The site on the phosphocarrier protein HPr from Planctomycetota posed a mixed chemical problem: an antibody Fv had to cover exposed methionines and leucines while accommodating the charged side chains and open loop backbone beside them. All structures were generated by computer, and effects on binding were predicted from those interfaces rather than measured.

Target sequence: MAEVREIHLELKNEDGLHMRPATLFTELATRFRSKIEVSHKDFVADGKSIMHILMLGAGPGAKLKITASGEDAEDAINAIHDLVAVKMFDLSQEQQ

Starting Fv: VH: QITLKESGPTLVKPTQTLTLTCTFSGFSLSTKLVVDSWIRQPPGKALEWLASIYGNDNKYYNPSLKSRLTVTKDTSKNQVVLTMTNMDPVDTATYYCARLDESESEYWGQGTLVTVSS VL: DIQMTQSPSSLSTSVGDRVTITCRASQDFDNYLAWYQQKPGKAPKLLIYDTSKLQSGVASRFSGSGSGTDFTFTISSLQPEDVATYFCQQWSYDHRTFGQGTKLEIK

Binder residues are marked HC for the heavy chain or LC for the light chain, and unmarked residues belong to the target. Numbering is sequential along each chain.

Introducing HC E104L into the starting design left its predicted affinity about unchanged. The CDR-H3 glutamate had hydrogen-bonded to S49 and rested against M51. Leucine kept only the methionine contact, so a better nonpolar match may have offset the missing bond. The starting design remained the current lead.

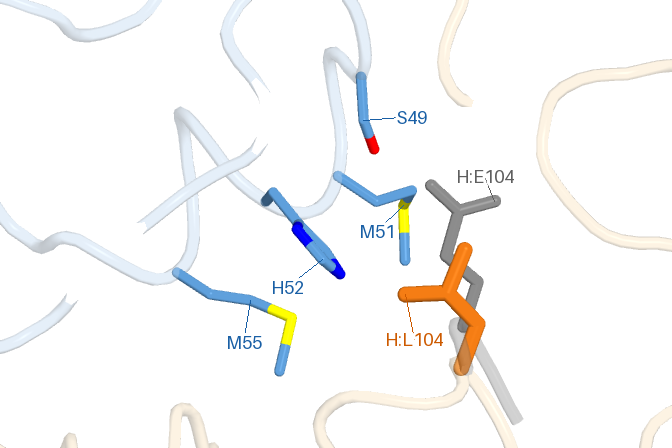
HC E104L is shown near S49 and M51, with the old side chain gray, the new one orange and target residues blue. Throughout, dashed lines are the polar contacts of just the one model drawn; only those that persist from model to model count as bonds in the text.

Once LC D30R was made, predicted recognition of the target improved. This CDR-L1 position exchanged a salt bridge with R20 for one with E27 and met T23 through packing and a backbone hydrogen bond. LC I2, LC F29 and LC S92 also engaged M19. These gains apparently outweighed placing a positive charge near R20, and the candidate became the current lead.

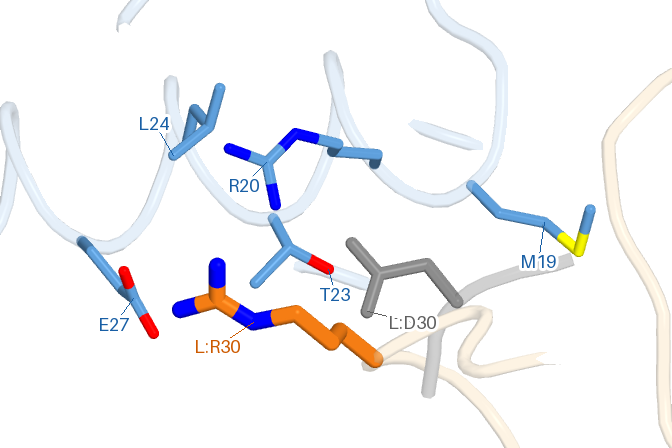
LC D30R is shown with target M19, R20, T23 and E27.

When HC Y54G, HC E104L and LC S92G were introduced, the modelled complex was weaker. The CDR-H2 tyrosine had covered M55, L56 and G57, where glycine made no lasting contact. The CDR-L3 glycine gave up a hydrogen bond to the M19 backbone, while HC L104 stayed against M51. Removing two side chains from the interface was the likely cost, although their shares could not be separated.

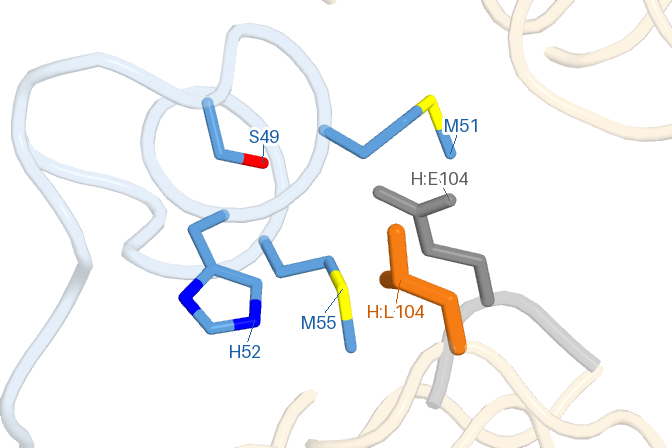
HC E104L is shown beside target S49, M51, H52 and M55.

With LC R30G, LC Y93P and LC H95Y introduced, computed affinity fell. Glycine kept the backbone bond to T23 but lost the E27 salt bridge. In CDR-L3, LC Y93 had bonded to the D15 backbone and lain across L17, H18 and G57 through G59, whereas proline reached only H18 and L54. LC Y95 lost the histidine's contact with M19. Any of these losses could have contributed.

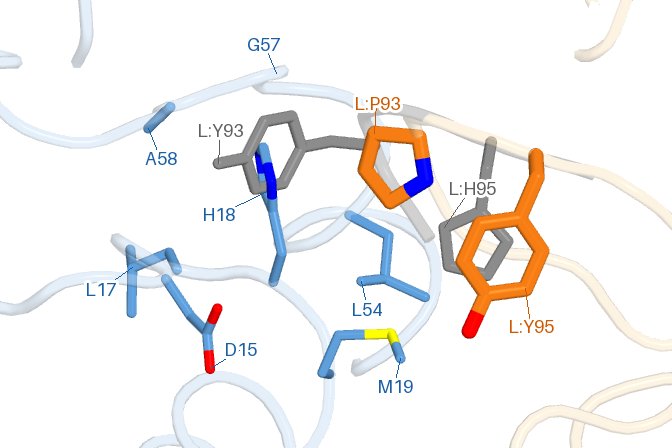
LC Y93P and LC H95Y are shown with target D15, H18, M19 and L54.

Put simply, LC Y93W made the binder stick less tightly in the prediction. Tryptophan settled against H18 and M19, abandoning the D15 backbone bond and the G57 to G59 loop. This single substitution suggested that an aromatic ring was not enough, and that tyrosine's shape or hydroxyl mattered.

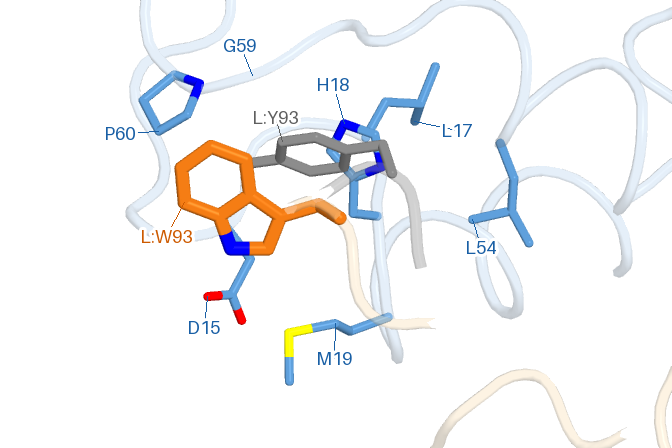
LC Y93W is shown among target D15, H18, M19 and G59.

The candidate carrying HC N58V and HC E104W was expected to bind more avidly than the current lead. In CDR-H2, hydrogen bonds to H40, K41 and the G57 backbone gave way to valine lying against K41, plausibly along its hydrocarbon stem. Tryptophan kept M51 and extended to L54. The binder shifted, with HC N56 bonding to the H40 backbone and HC K32 meeting F43, while HC E102 lost its bond to H52. Both substitutions were carried forward, though this comparison could not divide the credit.

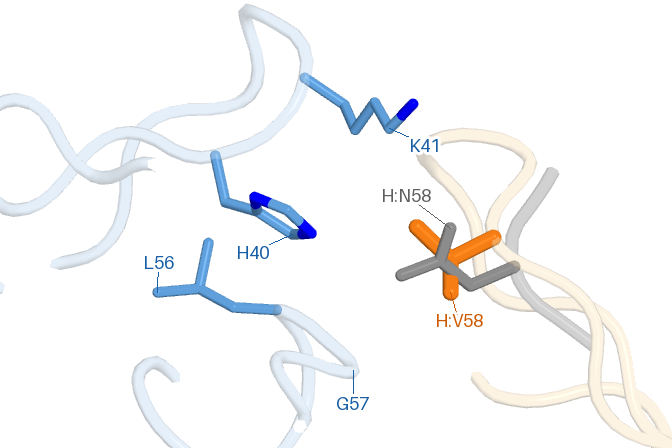
HC N58V is shown with target H40, K41 and G57.

Introducing LC F29T, LC R30D and LC N31F increased predicted affinity, and this candidate became the current lead. In the shifted pose, the arginine had already lost its E27 salt bridge and only grazed the target. The restored aspartate contacted M19 and D15, despite sharing the latter's charge. LC position 29 stayed clear of the target and LC position 31 remained marginal, but LC Y32 gained H18 and L54. The benefit may therefore have come indirectly, from a better-seated CDR-L1.

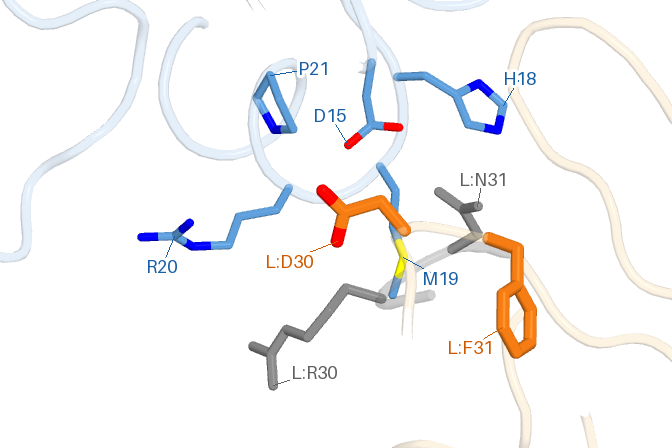
LC R30D and LC N31F are shown near target D15, H18, M19 and R20.

Once HC Y54W and LC Y32S were made, modelled recognition deteriorated. Tryptophan retained M55 and G57 and added a hydrogen bond to the L54 backbone, but HC Y60 lost its bond to G59. Serine kept M19 while surrendering H18 and L54. The new bonds, including those from LC D30 to the target backbone, apparently did not repay these losses.

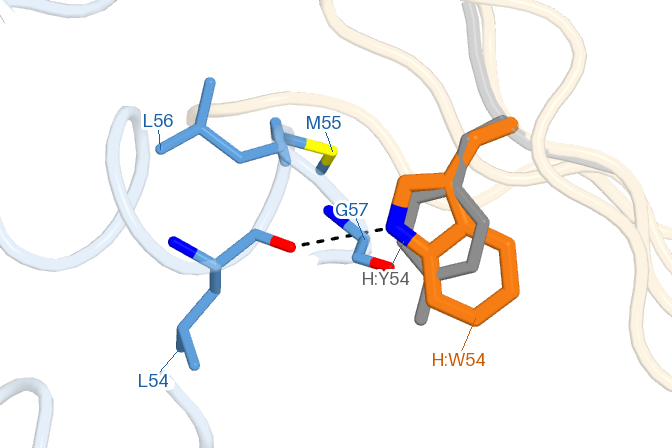
HC Y54W is shown against target L54, M55, L56 and G57.

When HC K32V, LC D30Y and LC Y93D were introduced, the predicted complex was far weaker. The CDR-H1 valine preserved contact with F43, and LC Y30 engaged R20 in place of D15 and M19. LC D93 made only a backbone hydrogen bond with H18, where tyrosine had spanned D15, H18, G59 and P60. Replacing that ring with a charge was a plausible cause, though HC N56 also lost its hold on H40 and K41.

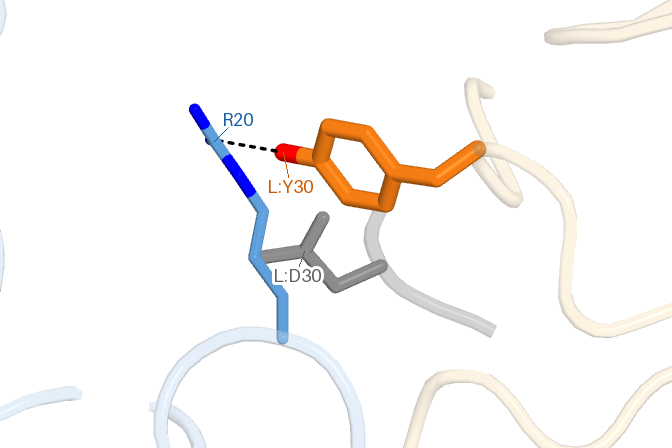
LC D30Y is shown with target R20, with the old binder laid onto the new pose.

With LC D30Y and LC Y32G introduced, computed affinity fell sharply. The new tyrosine touched L17, H18 and L54 and bonded to the backbone of L54 and A58. Glycine, however, only brushed M19, where LC Y32 had covered H18, M19 and L54, and LC W91 let go of H18. A well-connected ring at LC position 30 seemingly could not replace the original aromatic arrangement.

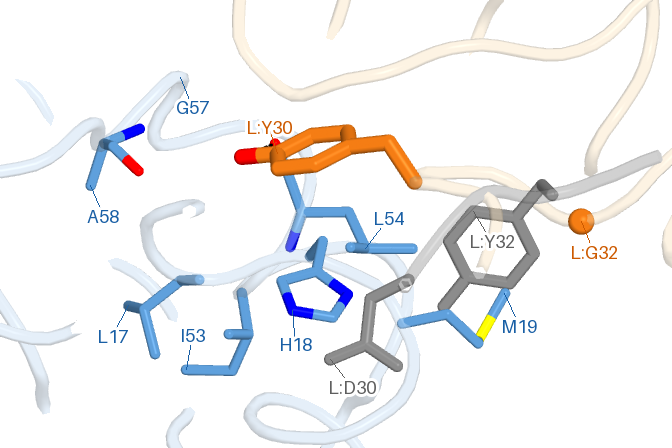
LC D30Y and LC Y32G are shown with target H18, M19, L54 and A58, with the old binder overlaid on the new pose.

In plain terms, HC Y60V was predicted to make the binder stick far less tightly. This CDR-H2 tyrosine had hydrogen-bonded to the backbone of G57 and G59, while valine made no stable contact. Glycines leave their backbone accessible, and valine presumably lacked both the reach and the polar tip to use it.

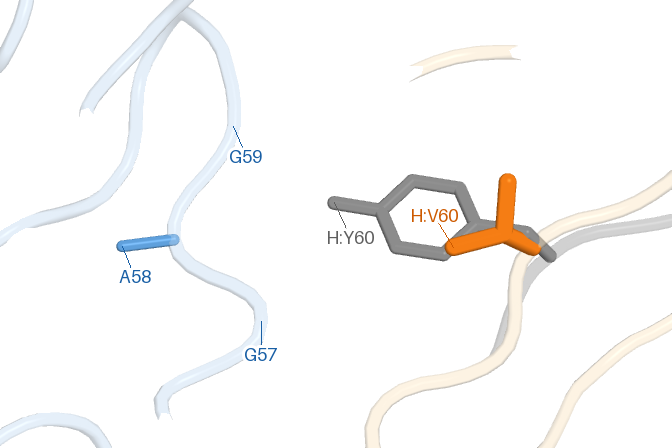
HC Y60V is shown beside target G57, A58 and G59.

The candidate with HC V58H, LC F31V and LC S92Q was expected to bind far less avidly than the current lead. Histidine hydrogen-bonded to K41, replacing valine's close fit against K41 and G57, and HC N56 lost its H40 backbone bond. Both LC positions remained at the fringe of the interface. That pointed toward HC position 58 without isolating it, since LC Y32 also parted from H18.

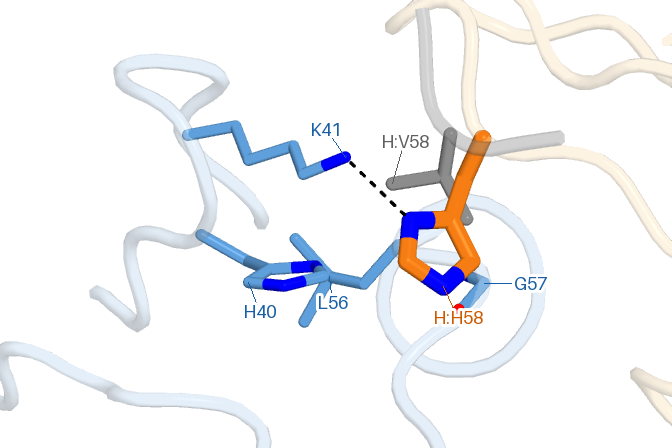
HC V58H is shown with target H40, K41, L56 and G57.

Introducing HC D101L and HC E102R greatly decreased predicted affinity. Both CDR-H3 acids had only skimmed M51 and M55. Leucine did the same, while arginine lay against H52 and hydrogen-bonded to it. These local contacts did not explain the drop, although across the interface LC Y32 lost contact with H18 and LC W91 lost its backbone bond to that residue.

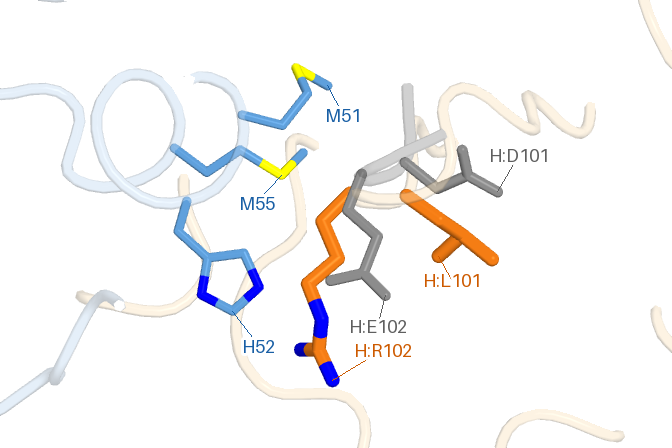
HC D101L and HC E102R are shown near target M51, H52 and M55.

Once HC Y54L, HC W104E and LC S92L were made, computed recognition deteriorated severely. HC L54 kept M55 but lost G57, HC E104 recovered the S49 bond while staying on M51, and LC L92 reached M19. The binder shifted, pulling HC N56 and HC V58 away from K41. Several contacts of the starting design returned, suggesting that the earlier repositioning had been partly undone.

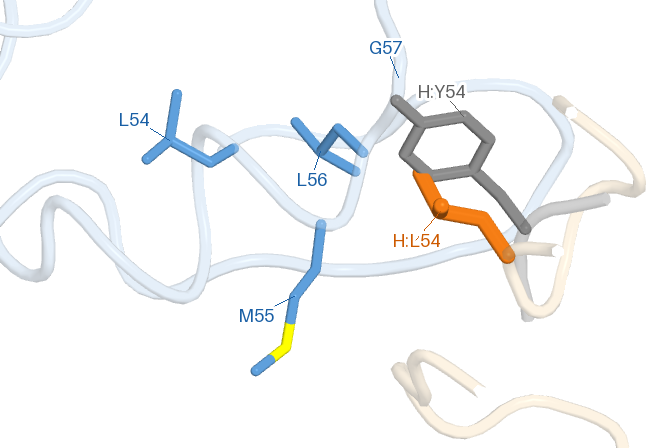
HC Y54L is shown with target L54, M55, L56 and G57.

When HC V58N was introduced alone, the modelled complex was far weaker. Valine had nestled against K41 and G57, whereas asparagine scarcely reached G57. HC N56 lost H40 and K41, and HC L33 lost F43. This reversion isolated the value of valine in the current lead, probably as a nonpolar support that kept its neighbours in place.

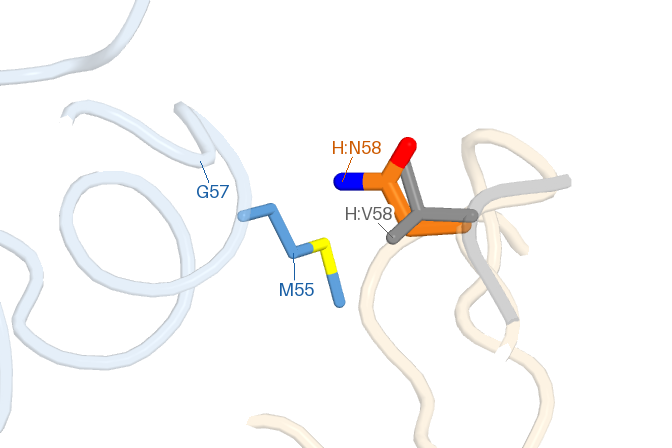
HC V58N is shown with target M55 and G57, with the old binder superimposed on the new pose.

The best design overall carried HC N58V, HC E104W, LC F29T and LC N31F, with LC position 30 back at its original aspartate. It was predicted, with a confidently modelled interface, to bind far better than the start.

Final Fv: VH: QITLKESGPTLVKPTQTLTLTCTFSGFSLSTKLVVDSWIRQPPGKALEWLASIYGNDVKYYNPSLKSRLTVTKDTSKNQVVLTMTNMDPVDTATYYCARLDESWSEYWGQGTLVTVSS VL: DIQMTQSPSSLSTSVGDRVTITCRASQDTDFYLAWYQQKPGKAPKLLIYDTSKLQSGVASRFSGSGSGTDFTFTISSLQPEDVATYFCQQWSYDHRTFGQGTKLEIK

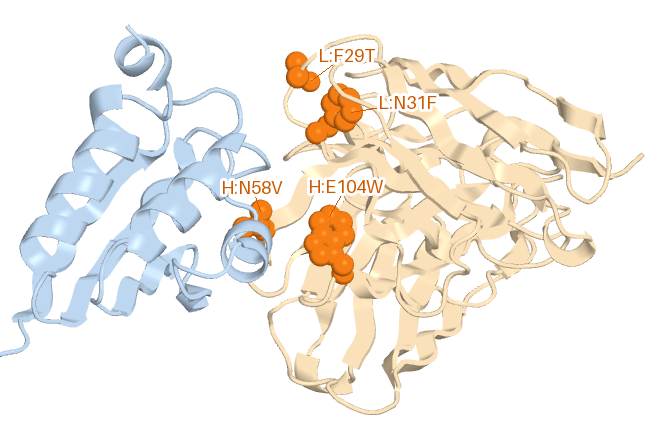
The whole final complex is shown with the target pale blue, the binder pale orange and side chains that differ from the start as orange spheres.

Taken together, the predictions favored a compact nonpolar valine at HC position 58 against K41 and G57, and a tyrosine at HC position 60 long enough to hydrogen-bond to the G57 and G59 backbone. They also favored tyrosine over tryptophan at LC position 93, beside D15, H18 and G59. Single substitutions supported all three preferences. Combined substitutions gave less direct support to aromatic cover from HC Y54 on M55, HC W104 on M51 and LC Y32 on H18, M19 and L54. HC N56 and LC W91 were never varied, but their contacts with H40, K41 and H18 often disappeared in candidates predicted to bind worse. No fixed charge preference emerged at LC position 30. The predictions argued against polar side chains at HC position 58, shrinking the interface tyrosines, replacing the HC D101 and HC E102 pair with leucine and arginine, and gaining hydrogen bonds at the expense of established packing.